The target was a HEPN domain-containing protein from Nostocales, possibly a single domain of a longer chain. Its binding site spanned two helical segments and a neighbouring loop, and the binder was a nanobody.

Target sequence: MAIPFTDREMEKAWSQNLCAYKNSQETSRTNAHRLLLFYAVECGLKAILMKRKGHKRSDSCTDISECQHNINKLLDCLGAGGSLNLPEIFISEVFDTRNNKEERKLNSGQINQMWRYGGKVISIVTQKQKASDEDIENKLLAISKWIMGEIERL

Starting nanobody: QVQLVESGGGSVQAGGSLRLSCAASGYSIRTYLMAWFRQAPGKGDERVAVIGGLGFYKNYADSVKGRFTISQDNAKNTVYLQMNSLKPEDTALYYCASESLFTGSPGSYNWGQGTQVTVSS

A model of the two together, with the target as the first chain:
Amino acid sequence: MAIPFTDREMEKAWSQNLCAYKNSQETSRTNAHRLLLFYAVECGLKAILMKRKGHKRSDSCTDISECQHNINKLLDCLGAGGSLNLPEIFISEVFDTRNNKEERKLNSGQINQMWRYGGKVISIVTQKQKASDEDIENKLLAISKWIMGEIERL
Amino acid sequence: QVQLVESGGGSVQAGGSLRLSCAASGYSIRTYLMAWFRQAPGKGDERVAVIGGLGFYKNYADSVKGRFTISQDNAKNTVYLQMNSLKPEDTALYYCASESLFTGSPGSYNWGQGTQVTVSS
């Protein structure tokens, strides 16, 4: 952790990014909007973690450095229960250097990379159930609701 | 049930000021994006100001930037719109609206009934 941030800065980032995501007036959302929601959730989970453990600085909280961007790990550390977990997903196949198709499976810590680099959700890994970016957005919104409830209790 | 009750409307001369209030009941405004809209005669609805995130996030329509200020008082569960340097074109029915931060669909507002603002030349 090169630069420390405070628990209050994390909470502010949660609030501002969530509201910016929600305040979009475009007819459809882009990956830029979805990144706002992802980072809102990440910051909100980290804020709760720091506040519960009494850490004022992110570099004092080893759970933050261990979890990085992995939303499910952050949820586990907070005892949020498995119903909020993000599923593993597939994005479109690519070809490797031998012209074989390569499936790309992403966990909850790689969703920000997908949206940053223009990827899109194709399916959930479990039985390759068809899914969309909106399905992941809705799960992140459910986590956001849980975050608000936790902040209100602090 | 969510209820939004506006107050503070009235008549004022151009250049004057008014402060609108929107009192919410049935829920905490902390979990919502709160907005002020206005509808002028012969025109569609315009969202003039938005507040959320415990007051950390604010946004304004270009037509009111620098003149209107949105704020909230979470203890009173109330949103305010301070309107300064009023112009005749600000004459409209002003109403507040709320939208849950936790739905994916934009523009799913719960609406108040409105308060009339009239700005005379």

All structures and effects described here were computed by comparing predicted interfaces, and none was measured. Numbering is sequential along each chain and follows no antibody scheme. Mutations were always in the nanobody, and each design was built on and compared with the working design, the best up to that point.

## Design 1: L54->S

L54, in CDR2, only grazed target E11 and S15. With serine, predicted binding was essentially unchanged, and the mutation was not kept. S54 made no consistent contact, suggesting that the leucine had contributed little.

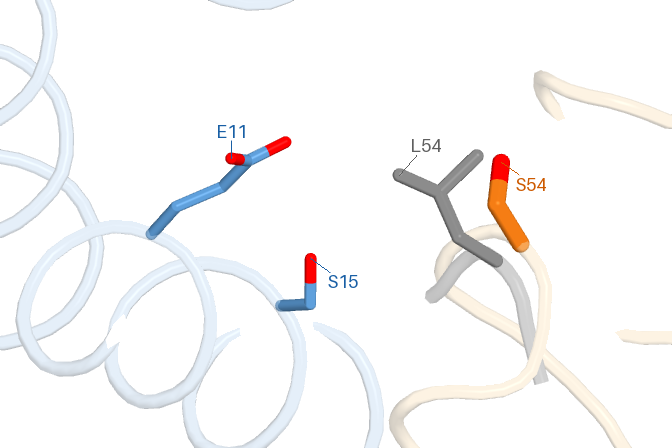
L54->S near target E11 and S15, with the old side chain gray, the new one orange and target residues blue. Here and below, any dashes link polar atoms that lie close in one sampled model; the description keeps to bonds found in a majority of the models.

## Design 2: F102->P

F102, in CDR3, lay against target L18, S144, K145 and M148. Proline made predicted binding much weaker. No reliable pose emerged, probably because proline could not cover this patch and also constrained the loop backbone.

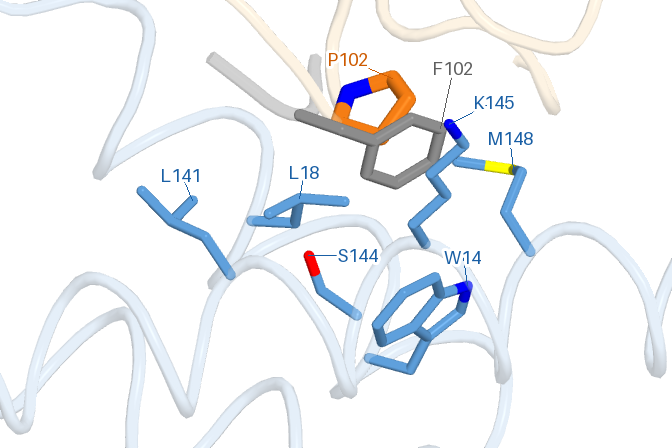
F102->P beside target L18, S144, K145 and M148.

## Design 3: G104->S

G104, in CDR3, brushed target K22 and L141. The serine variant came out ahead in the prediction and became the working design. S104 formed a backbone hydrogen bond with target R29 and a hydrogen bond to N138, apparently reaching polar partners while adding little bulk.

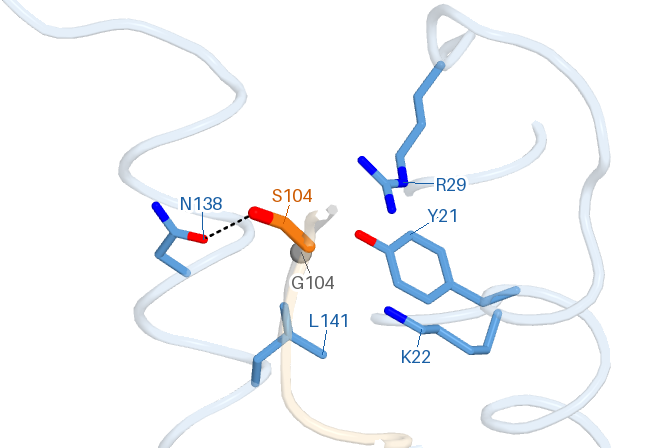
G104->S among target K22, R29, N138 and L141.

## Design 4: L33->K + F102->W

L33, in CDR1, rested on target C19 and N23, while F102 covered L18, S144, K145 and M148. The pair was predicted to diminish binding sharply. The model found no dependable pose. A charge at a packing position or an oversized ring could each have been responsible.

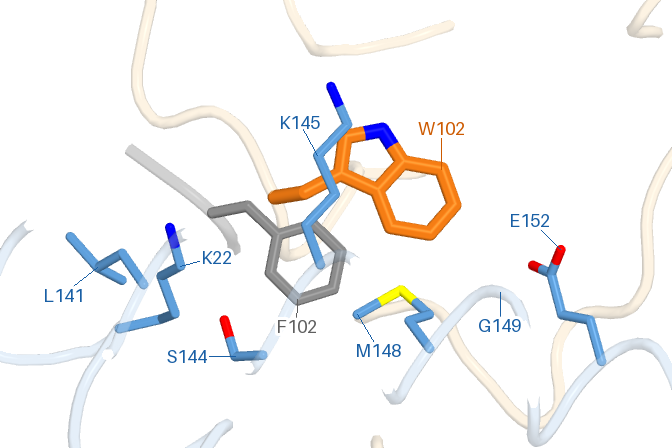
F102->W near target S144, K145 and M148.

## Design 5: L101->F + S104->K

L101, in CDR3, contacted target L18, C19 and K22, and S104 bonded to R29 and N138. Predicted binding was weaker. F101 added target M148, while K104 kept the N138 bond and leaned on L141 but lost R29. The nanobody's L54 gained target E11, but L33 lost N23 and F102 lost L18, suggesting that the larger residues shifted the fit.

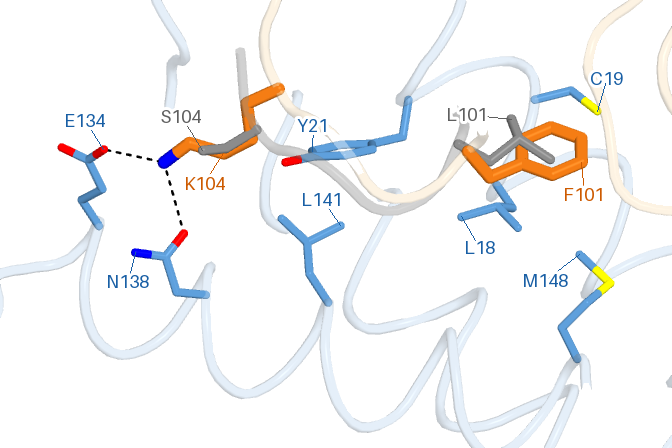
L101->F + S104->K with target L18, C19, N138, L141 and M148.

## Design 6: T31->N + Y57->F

T31, in CDR1, skimmed target M148. Y57, in CDR2, lay on target C19, A20 and N23 and hydrogen-bonded to N23. The pair was predicted to boost binding, and both mutations were carried forward. N31 remained marginal, F57 kept the packing without the hydrogen bond, and F102 lost target L18. These contacts did not explain the gain, and neither mutation could be credited alone.

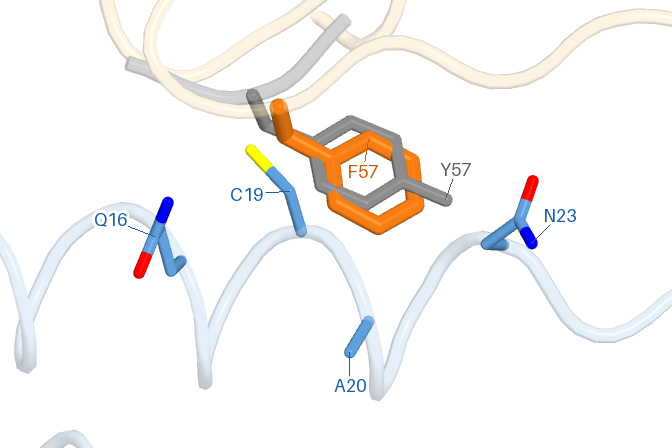
Y57->F against target C19, A20 and N23.

## Design 7: L101->Y + S104->Y

L101 sat on target L18, C19 and K22, and S104 now hydrogen-bonded to E134 and N138. This design came out far behind in the prediction. Y101 added target M148, and Y104 spread over R29, E134, E137 and L141 without the serine's bonds. Target K22 lost its salt bridge to E99 and a hydrogen bond to T103, and Q16 lost its bond to F56. The added bulk probably displaced these polar contacts.

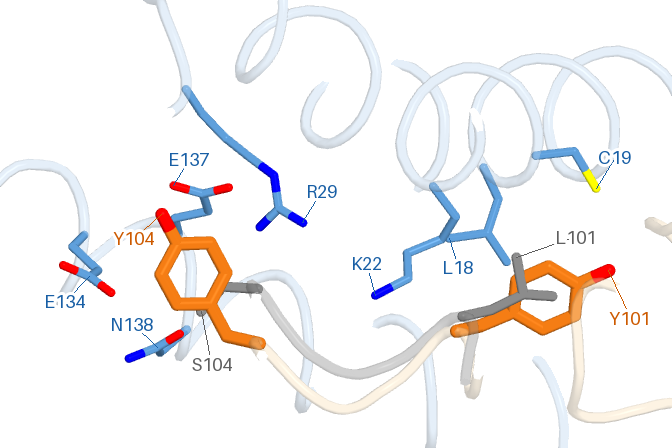
L101->Y + S104->Y with target L18, C19, K22, R29 and E134.

## Design 8: F56->E + F57->R

In CDR2, F56 touched target K12 and S15 and made a backbone hydrogen bond with Q16, while F57 covered C19, A20 and N23. Predicted binding was much weaker. The complex could not be placed with confidence, plausibly because charged side chains were poor substitutes for rings lying along the helix.

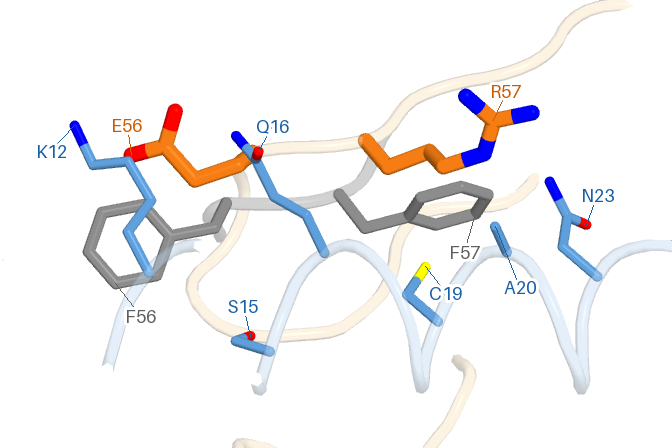
F56->E + F57->R along target K12, S15, Q16, C19, A20 and N23.

## Design 9: F102->Y

F102 rested on target S144, K145 and M148. Tyrosine was predicted to diminish binding greatly. Y102 kept these contacts and added L18, but the nanobody's R30 lost its packing and salt bridge with target E152, and S105 lost its backbone bond with K22. Even an added hydroxyl seemed to disturb the fit.

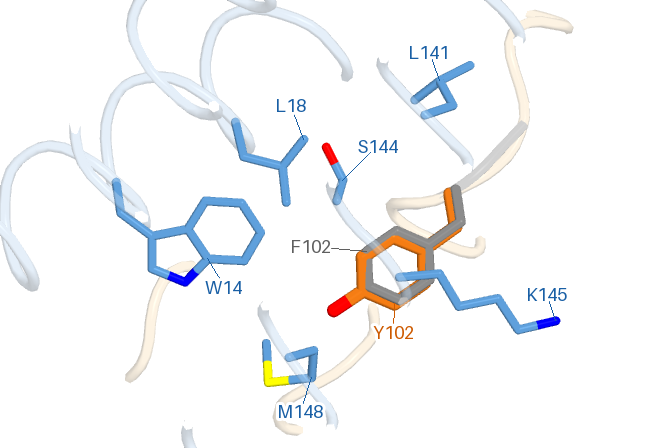
F102->Y beside target L18, S144, K145 and M148.

## Design 10: S104->K

S104 hydrogen-bonded to target E134 and N138. Lysine alone came out behind in the prediction. K104 formed a salt bridge with E134 and touched L141, but the N138 bond and the S105 bond with target K22 disappeared. The charge pair apparently did not compensate for accommodating a long side chain.

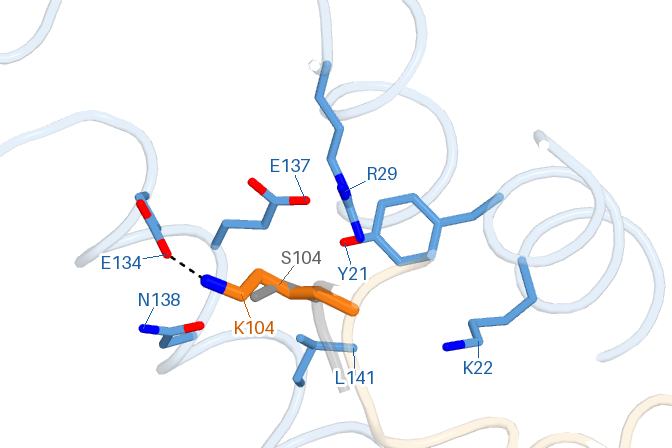
S104->K among target K22, E134, N138 and L141.

## Design 11: S104->D

Aspartate replaced the same serine, the partner of target E134 and N138. Predicted binding was far weaker. D104 paired with target R29 but sat close to the negative E137. Although G53 gained a backbone bond with target S15, K22 lost its contacts with L33, E99 and S105. Charge repulsion may have pushed the loop out of position.

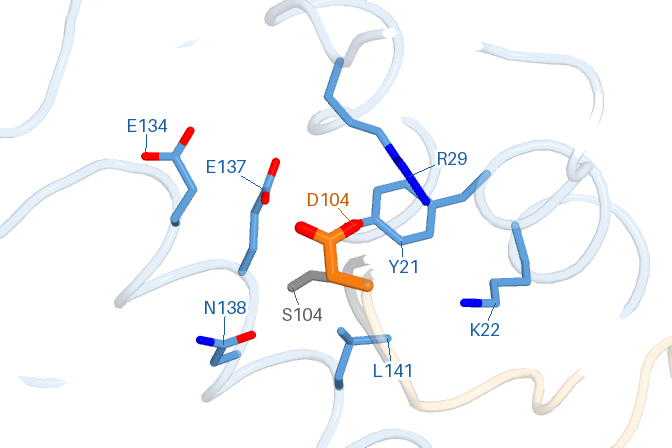
S104->D near target R29, E134, E137 and N138.

## Design 12: F102->L + P106->Q

F102 contacted target S144, K145 and M148, and P106, also in CDR3, lay on the target loop at E26 and T27. The combination came out behind in the prediction. L102 kept the same partners, while Q106 bonded to the target's S24 backbone and touched R29. The nanobody's N31 gained target M148 and E152, but R30 lost its E152 salt bridge and S104 its N138 bond, possibly an unfavourable exchange.

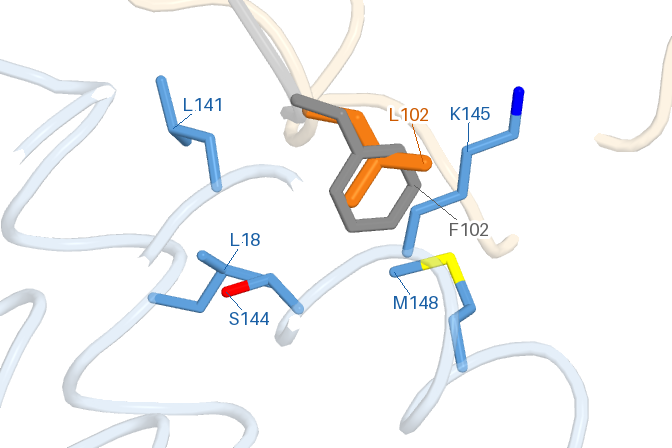
F102->L beside target S144, K145 and M148.

## Design 13: F102->M

Methionine took the place of the ring on target S144, K145 and M148. The prediction put this design far behind. M102 lost S144, and although N31 gained packing on target M148, a flexible chain probably filled the site less well than a flat ring.

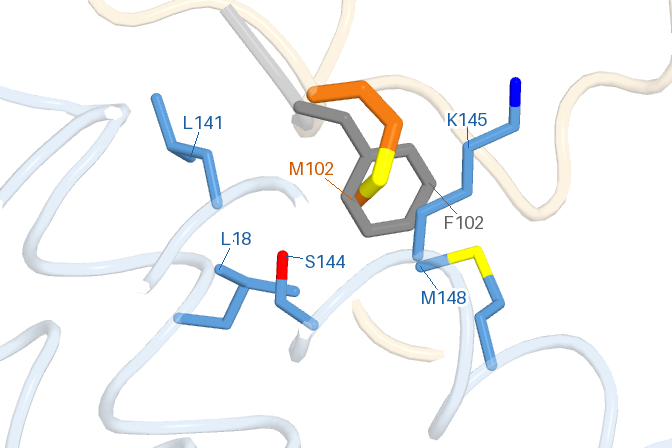
F102->M near target S144, K145 and M148.

## Design 14: L101->A

L101 bridged target L18, C19 and K22. Alanine was predicted to diminish binding severely. No credible pose remained, suggesting that a methyl group was too short to maintain this central nonpolar contact.

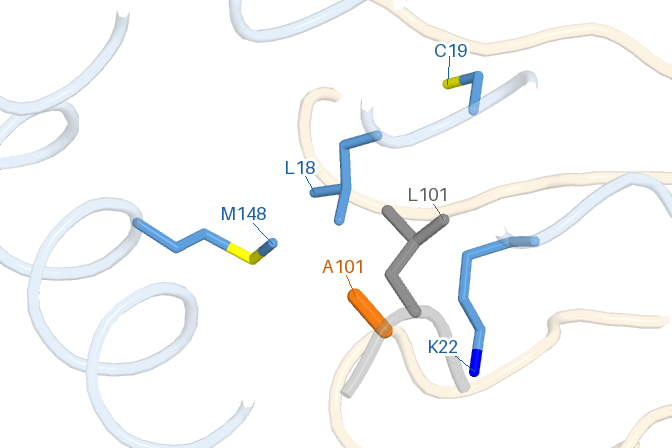
L101->A facing target L18, C19 and K22.

## Design 15: P106->Q

P106 lay against target E26 and T27. Glutamine alone left predicted binding about level and was not adopted. Q106 made only glancing contacts with target K22 and S24 through T27, so the proline appeared replaceable.

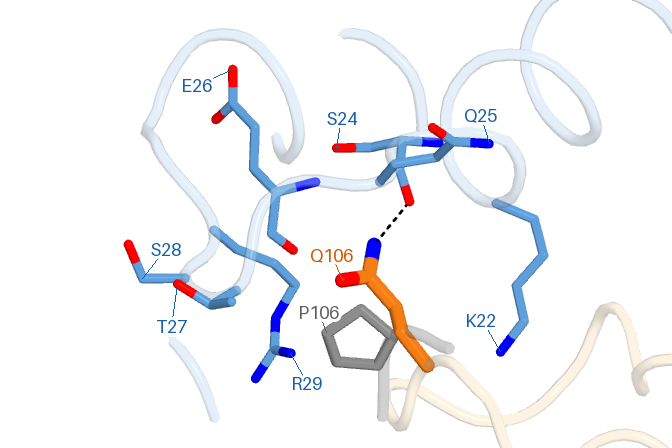
P106->Q beside target K22 and the loop from S24 to R29.

## Design 16: F102->L

F102, on target S144, K145 and M148, was changed to leucine with P106 left in place. Predicted binding was much weaker. L102 retained those partners, N31 gained target M148 and E152, and L101 reached M148, but S104 lost its N138 bond. Leucine probably matched the surface less well than the ring. The contacts did not explain why design 12 suffered less.

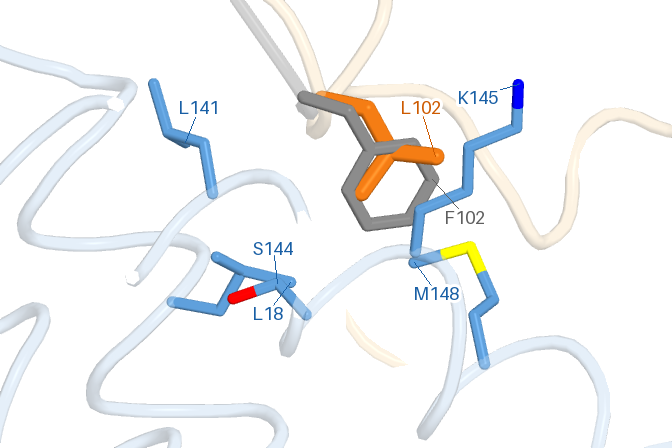
F102->L with target L18, S144, K145 and M148.

## Design 17: R30->M + L101->Y

R30, in CDR1, packed and formed a salt bridge with target E152, while L101 contacted L18, C19 and K22. The pair came out far behind in the prediction. M30 kept only the packing, and Y101 again reached target M148. Backbone bonds from F56 to target Q16 and from S105 to K22 were lost. Either the missing charge or the larger ring could have contributed.

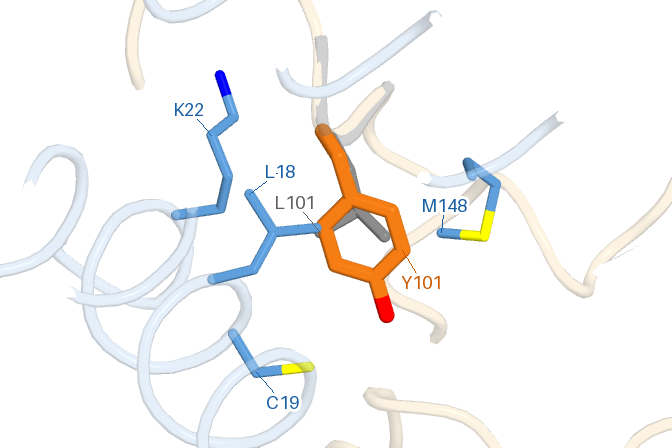
L101->Y against target L18, C19, K22 and M148.

## Design 18: P106->I

P106 touched target E26 and T27. With isoleucine, predicted binding was stronger, and this became the working design. I106 kept E26 and exchanged T27 for S28 and R29. Its branched nonpolar side chain probably settled against the loop more fully than proline or glutamine.

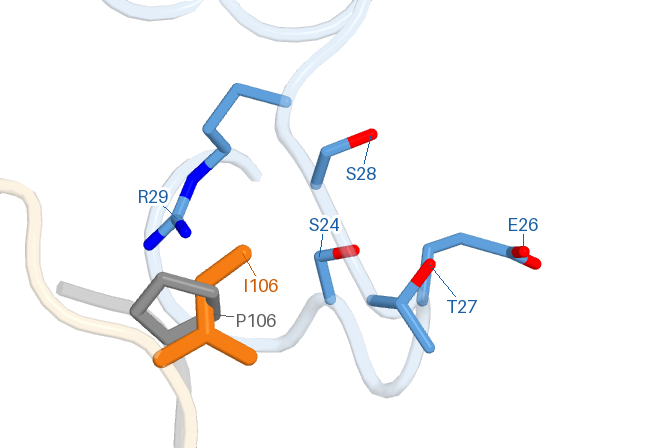
P106->I against target E26, T27, S28 and R29.

## The final design and the target's preferences

Design 18 was the best overall, carrying T31->N + Y57->F + G104->S + P106->I. Its interface was modelled with confidence, and its predicted binding was much stronger than that of the starting nanobody.

Final nanobody: QVQLVESGGGSVQAGGSLRLSCAASGYSIRNYLMAWFRQAPGKGDERVAVIGGLGFFKNYADSVKGRFTISQDNAKNTVYLQMNSLKPEDTALYYCASESLFTSSIGSYNWGQGTQVTVSS

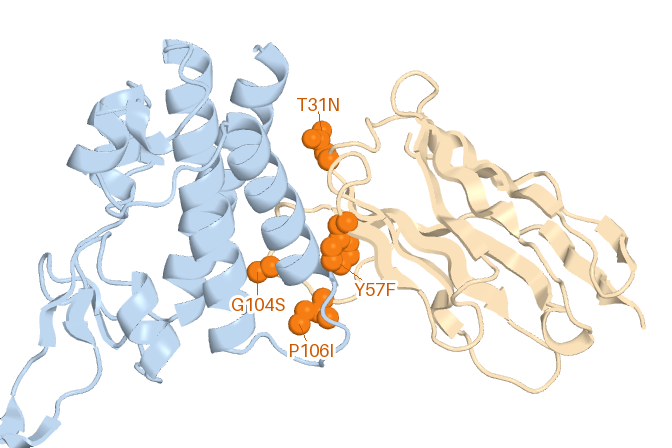
The final complex, with the target pale blue, the nanobody pale orange and the mutated side chains as orange spheres.

The predictions favoured a closely fitted CDR3. Position 102 needed phenylalanine against target S144, K145 and M148, as every substitute fell behind. Leucine suited position 101 on target L18, C19 and K22: alanine was strongly disfavoured, and aromatic residues, tested only alongside other mutations, never came out ahead. Position 104 preferred small, neutral serine bonding to target E134 and N138, and position 106 preferred isoleucine against the target loop.

Around this core, target K22 was held by a salt bridge from E99 and hydrogen bonds from S100, T103 and S105. The nanobody's F56, F57 and L33 covered the helix from target K12 to N23, with framework R47 bonding to N23 and R30 resting on E152. The predictions favoured preserving these contacts and avoiding charge at position 104 and, less certainly, at the packing positions 33, 56 and 57. Extra contacts from larger residues did not pay off where the bonds to target K22 were lost.